An exposed phenylalanine on a strand marks this site on the tail-completion protein from Pedobacter, alongside other aromatic residues and charged loops.

Target sequence: MGTTTALSAQESIFNRLIAADVINTSSLTGGIFKNRRPKDSLKEDIVVRVFIMNAEQVQEGVINVNIHVPNLNLTNDSTQPDEDRLIRITDIVVSALKDYRGYDYWFTIKVPGMPYPDDNNWFSNIQVEFTTLLK

Starting helical minibinder, 64 residues: SKEEYERQVRKIEALLLELQMLLNIYAAFGDEESHKKIRQLERELDEAYEELEKLEEEYAKEQQ

The predicted pose of the binder on its target:
């Protein structure tokens, strides 16, 4: 039986994004964080957060990778998404994670980016299935 | 304490499950109600993780 937990799966995703140099490749203004980003951040941040781990023959879990991008500053409207940045950063992250295989685990992109509005930003939600043969 | 930490983990797991259901609903329907609930739940999760980090620090100190 493996000792893989939701945090171990989260760490695997986080480490892959670092190894793929996503921050520099995307010119991200903020950082990559586990669980939550800095309070009141006005930067572009990536948050890696576990969703759920199921006990099965092959241990599986879904990890959310959320790409936060500040809203556009339009005249009398600060609620609109910066779609160009959301799409660009999403594509880079998906490319880093798509079909990635480690020693005894692999990633499958289940949702390749779905935009959601937040308060002063929008985030693109990427859902990554983590699969391992360790139980 | 260890019990406080474990209780907080279970709270976060429940919130994460609820969030995934809401994300799926919003992805399917794009409705304002699901969006409002997702925003509220994200704030609750931020607070819950902040508390978990404090409990982790307390537990680590107890092990020294």
């Amino acid at each position: 039986m493996g000792t893989t937990t939701a945090l171990s799966a989260q760490e695997s995703i986080f480490n892959r994004l670092i190894a793929a140099d996503v921050i520099n490749t995307s010119s991200l203004t903020g950082g990559i964080f586990k669980n939550r980003r800095p309070k009141d951040s006005l930067k572009e941040d990536i948050v890696v957060r576990v969703f759920i781990m199921n006990a099965e023959q092959v241990q599986e879990g879904v990890i959310n990778v959320n790409i936060h991008v500040p809203n556009l500053n339009l005249t009398n409207d600060s609620t609109q998404p910066d779609e160009d940045r959301l799409i660009r950063i999403t594509d880079i992250v998906v490319s880093a994670l798509k079909d990635y295989r480690g020693y005894d685990y692999w990633f499958t992109i289940k949702v390749p980016g779905m935009p959601y509005p937040d308060d002063n930003n929008w985030f693109s939600n990427i859902q990554v299935e983590f699969t391992t043969l360790l139980k | 304490s260890k019990e406080e930490y474990e209780r907080q983990v279970r709270k976060i797991e429940a919130l994460l499950l609820e969030l995934q259901m809401l994300l799926n609903i919003y992805a399917a329907f794009g409705d304002e109600e699901s969006h409002k609930k997702i925003r509220q739940l994200e704030r609750e999760l931020d607070e819950a993780y902040e508390e978990l980090e404090k409990l982790e620090e307390e537990y680590a100190k107890e092990q020294q």

All structures and outcomes here are computed predictions, untested by experiment. Every edit is to the binder, and each mutant is compared with the current lead, initially the starting design.

## Mutant 1

Binder L17 and Q20 rest against target F51, Q20 hydrogen-bonds to target N64, and L45 grazes target R49. Do L17A, Q20M and L45V weaken predicted binding?

Prediction: Yes, it is weaker. The binder cannot be placed reliably. Lost packing or hydrogen bonding may be responsible.

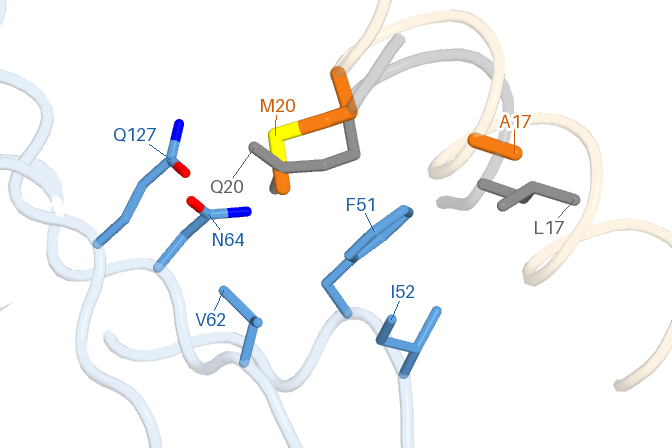
Q20M and L17A near target F51 and N64, with old side chains gray, new ones orange and target residues blue. In every panel, a dashed line is a polar contact in that particular model; only those that persist from model to model count as bonds in the text.

## Mutant 2

Binder L23 and H35 contact target Y116 and P117 respectively, each with a hydrogen bond, while D46 brushes target R36 and R49. How does the L23F, H35M, D46E mutant stack up against the current lead?

Prediction: Behind it. Its placement is uncertain, so contacts cannot identify the cause.

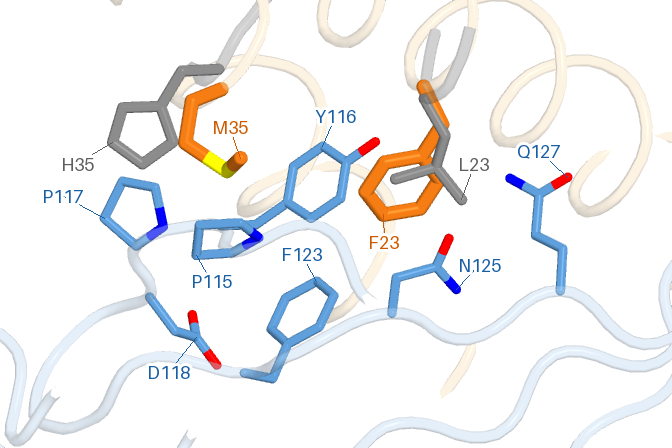
L23F and H35M, overlaid on the earlier pose, near target Y116 and P117.

## Mutant 3

Binder L16 lies against target R49 and F51, and E42 forms a salt bridge with that arginine. With L16W and E42R, is modelled binding tighter or looser?

Prediction: Looser, with no dependable pose. Tryptophan may be too bulky, and the new arginine may repel target R49.

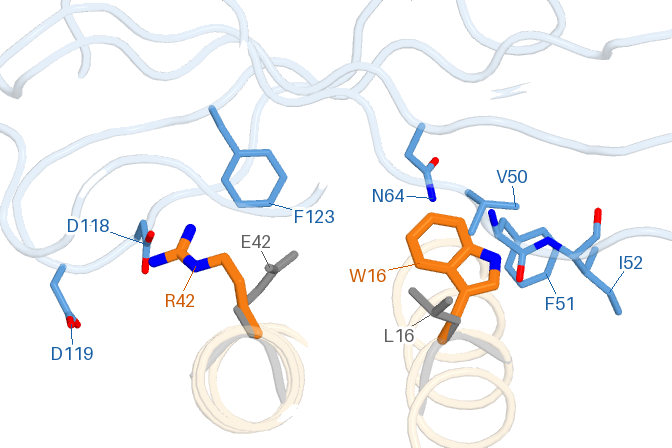
L16W and E42R, overlaid on the earlier pose, near target F51 and D118.

## Mutant 4

Binder L23 touches target Y116, Y26 touches target Y116 and P117, and E42 pairs with target R49. Is the L23M, Y26F, E42N mutant predicted to bind more strongly?

Prediction: Yes, and it becomes the current lead. M23 reaches target Y116, F123 and N125, F26 adds target W122, and N42 hydrogen-bonds to target D118. Binder D46 takes over the bridge to target R49, and binder Y5 and V9 meet target M1, although bonds to target N64 and D119 disappear. Flexible methionine may suit the aromatic patch, but no edit can be credited alone.

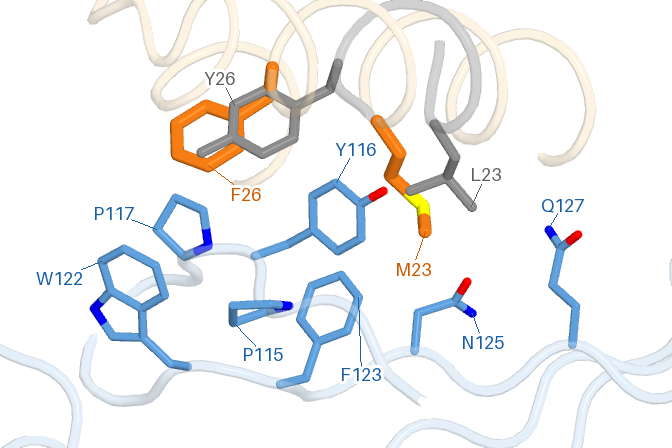
Y26F and L23M near target Y116, P117, W122 and F123.

## Mutant 5

Binder F26 contacts target Y116, P117 and W122, H35 touches target P117, and N42 bonds to target D118. What is the outcome of F26L, H35F and N42R?

Prediction: A large reduction in expected binding, with no reliable pose. Arginine at 42 again accompanies a loss and may be too long here.

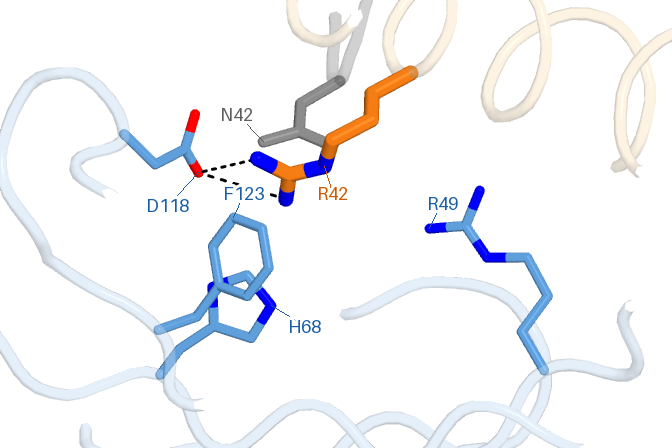
N42R near target R49, D118 and F123.

## Mutant 6

Binder Q20, on the first helix, leans on target F51 and now hydrogen-bonds to target Q127. Would Q20G disrupt predicted binding?

Prediction: Yes, it weakens. G20 only skims target F51, I52 and M53. Neighbouring binder residues gain contacts there, but those with target F123 vanish. Glycine removes the side chain and may also loosen the helix.

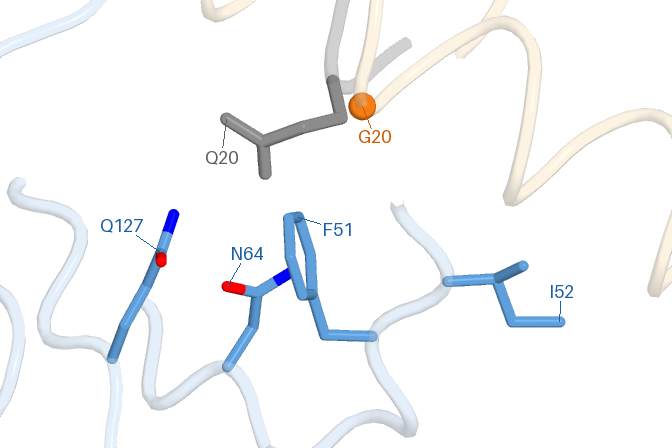
Q20G near target F51 and Q127.

## Mutant 7

Binder V9, Y49 and E50 touch target M1, N35 and R36 respectively. Do V9L, Y49S and E50Q make predicted binding weaker?

Prediction: Yes, far weaker, and the pose is unresolved. Serine may be too small to cover the target loop, though the other edits could contribute.

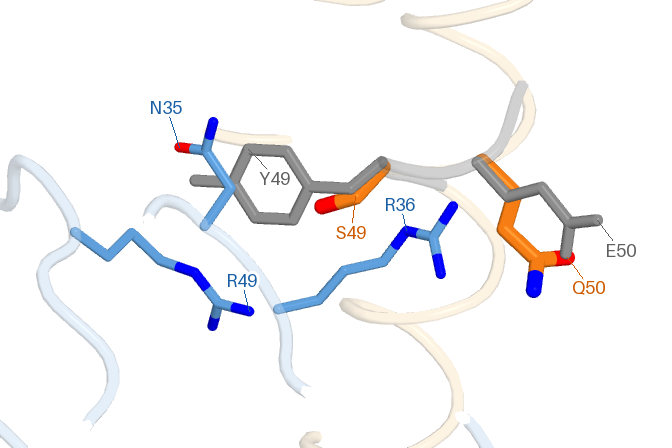
Y49S and E50Q near target N35, R36 and R49.

## Mutant 8

Binder Q20 contacts target F51 and Q127, H35 meets target P117, and Y49 meets target N35. How does the Q20Y, H35L, Y49W mutant compare with the current lead?

Prediction: Far behind it. The replacements still touch target F51, P117 and N35, but the bond to target Q127 goes, and binder M23 trades target F123 for F51. The larger rings may shift the binder.

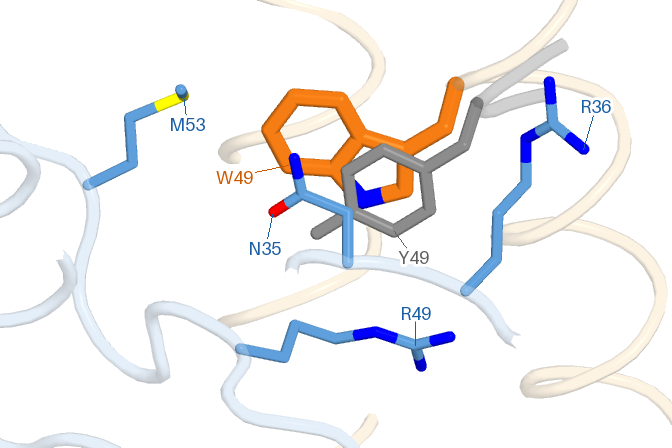
Y49W near target N35, R36 and R49.

## Mutant 9

Binder L17 only grazes target F51 and I52. Does L17R give tighter or looser modelled binding?

Prediction: Tighter, making this the current lead. R17 hardly meets target F51, while binder L16 settles against that ring and contacts with target M1 disappear. Arginine's own contacts do not explain the gain.

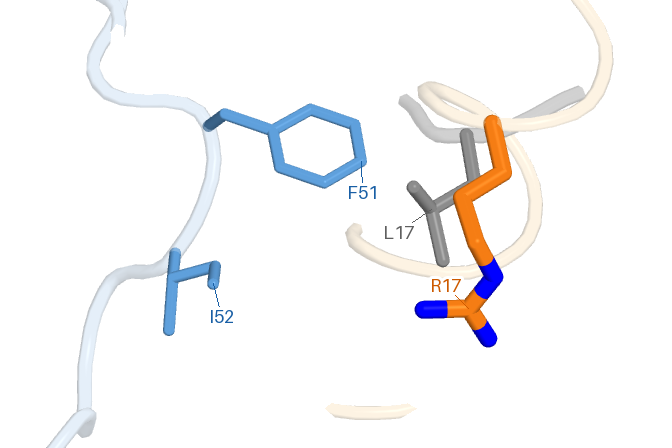
L17R near target F51 and I52.

## Mutant 10

Binder Y49, on the second helix, rests against target N35 and R49. Is Y49H predicted to bind more strongly?

Prediction: No, it appears to bind far more weakly. H49 retains only target N35. Tyrosine's larger ring probably offers the target arginine a better surface.

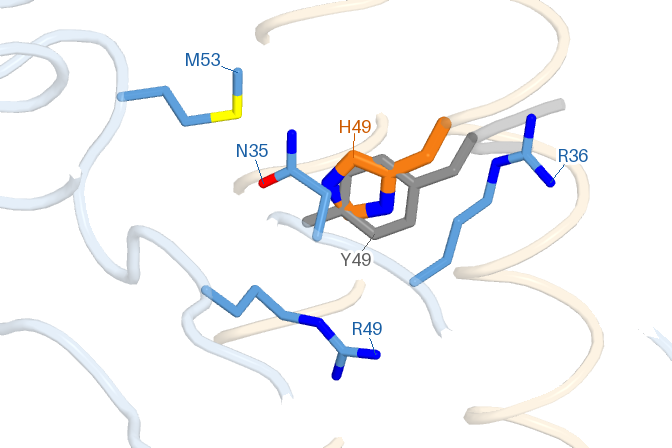
Y49H near target N35 and R49.

## Mutant 11

Binder L16 sits against target F51. What is the outcome of L16F?

Prediction: A large reduction in computed binding. F16 touches target R49, F51 and N64, and binder Y49 bonds to the backbone of target V50, but binder H35 loses its bond to the backbone of target D118. Despite its added contacts, the ring may wedge the binder out of position.

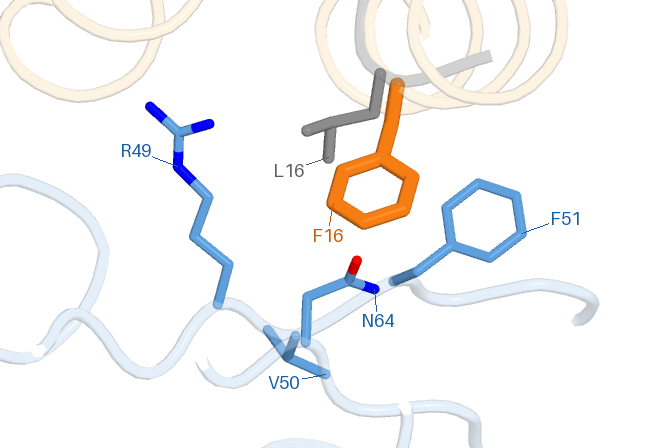
L16F near target R49, F51 and N64.

## Mutant 12

Binder E53 forms a salt bridge with target R36. Would E53F disrupt predicted binding?

Prediction: Yes, severely, leaving no trustworthy pose. Phenylalanine cannot supply the negative charge that probably anchors this end of the second helix.

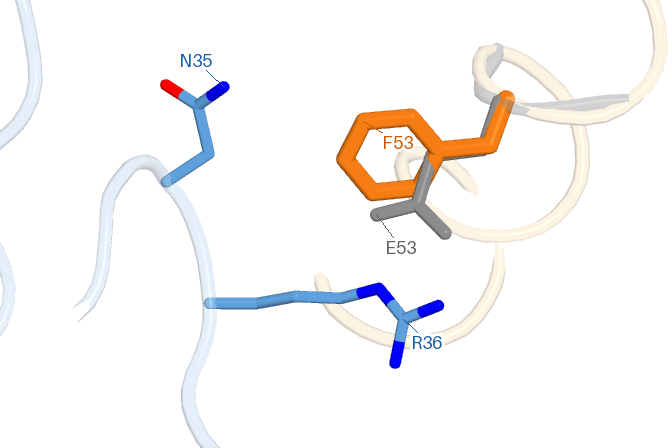
E53F, overlaid on the earlier pose, near target N35 and R36.

## Mutant 13

Binder L16 touches target F51, while L52 has no consistent target partner. Do L16F and L52F weaken predicted binding?

Prediction: Yes, greatly. F16 meets target R49, V50 and F51, F52 brushes target L7, and binder M23 loses target F123. L16F fares similarly alone, so its bulk may be enough to explain this.

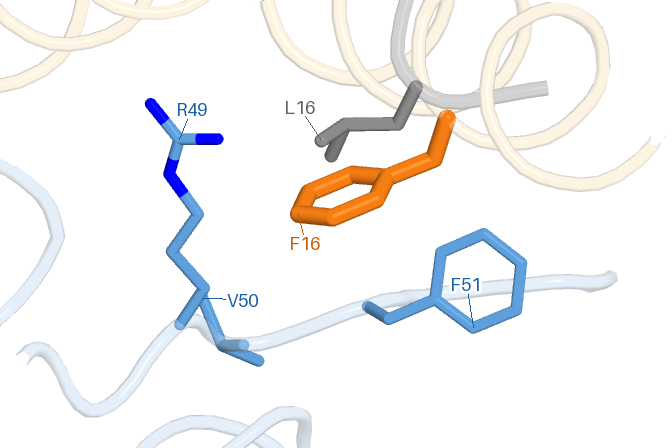
L16F near target R49, V50 and F51.

## Mutant 14

Binder F26 lies across target Y116, P117 and W122. How does F26N stack up against the current lead?

Prediction: Roughly level, and the edit is not kept. N26 touches only target Y116. Binder N42 switches its hydrogen bond from target D118 to R49, and binder Q20 gains one to target N64. Such rearrangements may offset the lost packing.

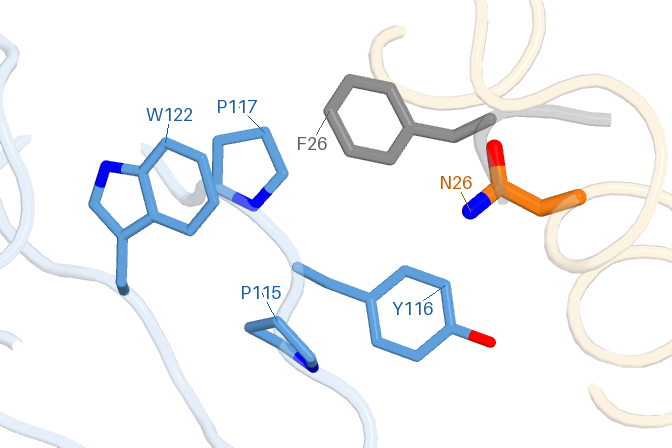
F26N near target Y116, P117 and W122.

## Mutant 15

Binder E13 skims target F51 and I52, and L16 rests on target F51. With E13Q and L16E, is modelled binding tighter or looser?

Prediction: Tighter, and both edits enter the current lead. Q13 makes no lasting contact, while E16 still touches target F51. Glutamate may suit the positive charge of nearby target R49, but no salt bridge appears and neither edit is tested alone.

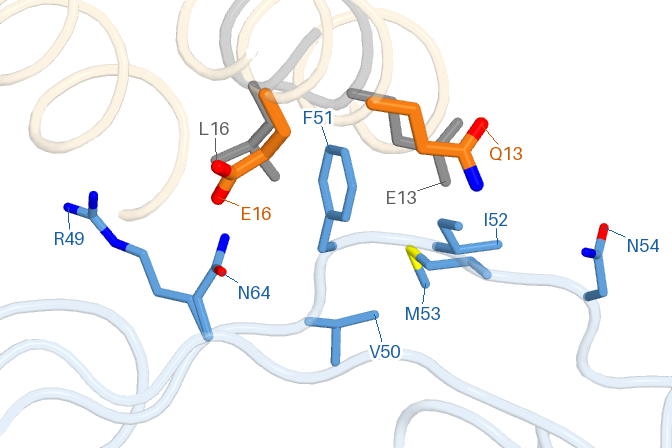
L16E and E13Q near target R49, F51 and I52.

## Mutant 16

Binder L19, on the first helix, has no steady contact with the target. Is L19Q predicted to bind more strongly?

Prediction: No, it appears to bind far more weakly. Q19 also lacks a target partner, yet binder M23 and I38 lose target F123, and H35 loses its bond to target D118. Leucine may support the binder's own helix packing.

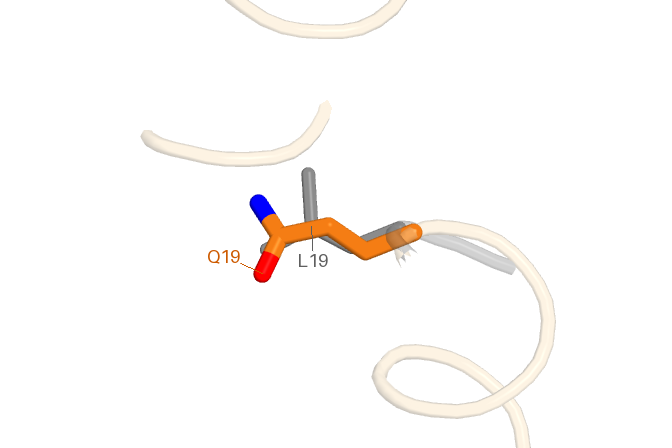
L19Q, with no target residue close enough to draw.

## Mutant 17

Binder M23 nestles among target Y116, F123 and N125, and E50 touches target R36. What is the outcome of M23R and E50K?

Prediction: A large reduction in expected binding, with placement uncertain. Arginine may bury a charge in the aromatic patch, and lysine may repel target R36.

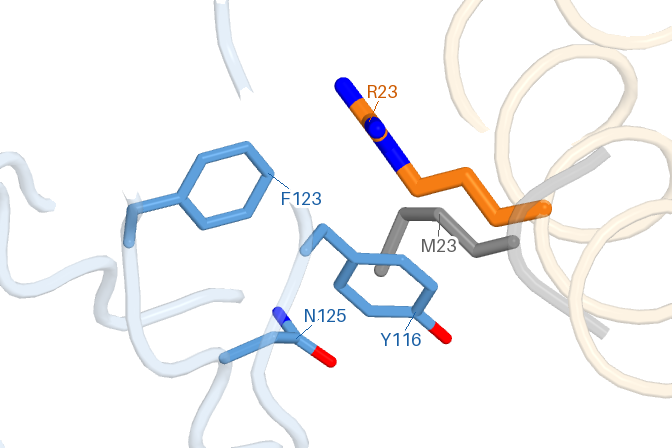
M23R near target Y116, F123 and N125.

## Mutant 18

Binder R17 lightly touches target F51. Would R17I disrupt predicted binding?

Prediction: No, it looks undisturbed, and the current lead keeps R17. I17 makes the same faint contact, suggesting that positive charge is not essential here.

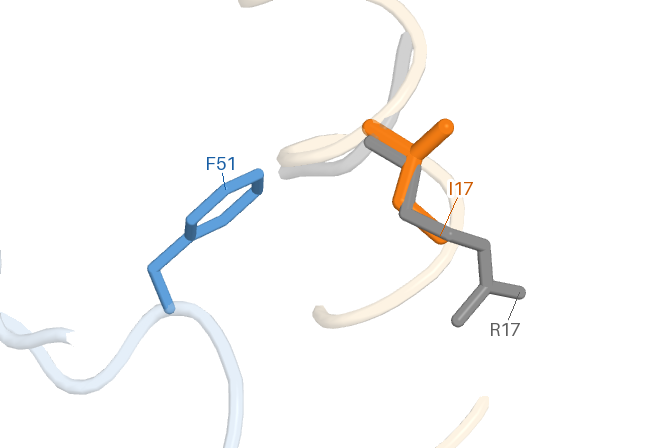
R17I near target F51.

## What the target favors

The best design overall is mutant 15, carrying E13Q, L16E, L17R, L23M, Y26F and E42N. It is predicted to bind far better than the start, with a confidently modelled interface.

Final sequence: SKEEYERQVRKIQALERELQMLMNIFAAFGDEESHKKIRQLNRELDEAYEELEKLEEEYAKEQQ

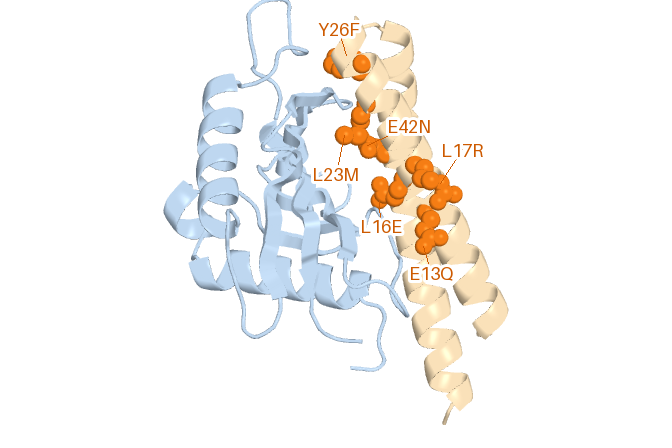
The final complex, with the target pale blue, the binder pale orange and side chains that differ from the start as orange spheres.

On the binder's first helix, the predictions favor flexible, nonpolar M23 against target Y116, F123 and N125, and glutamine at 20 to touch target F51 and bond to target Q127. Binder position 16 accepts leucine or glutamate beside target F51, and 19 favors leucine despite lacking target contact. Positions 17 and 26 are more tolerant.

On the second helix, they favor polar H35 and N42 bonding to target D118, with binder R39 and R43 along the same acidic loop. Acidic D46 and E53 pair with target R49 and R36 respectively, and binder Y49 lies against both arginines.

The predictions argue against large rings at binder position 16, glycine at 20, glutamine at 19, and replacing Y49 or the acid at 53. Positive charge at 23, 42 or 50 also looks unfavorable, though that evidence comes only from combined edits.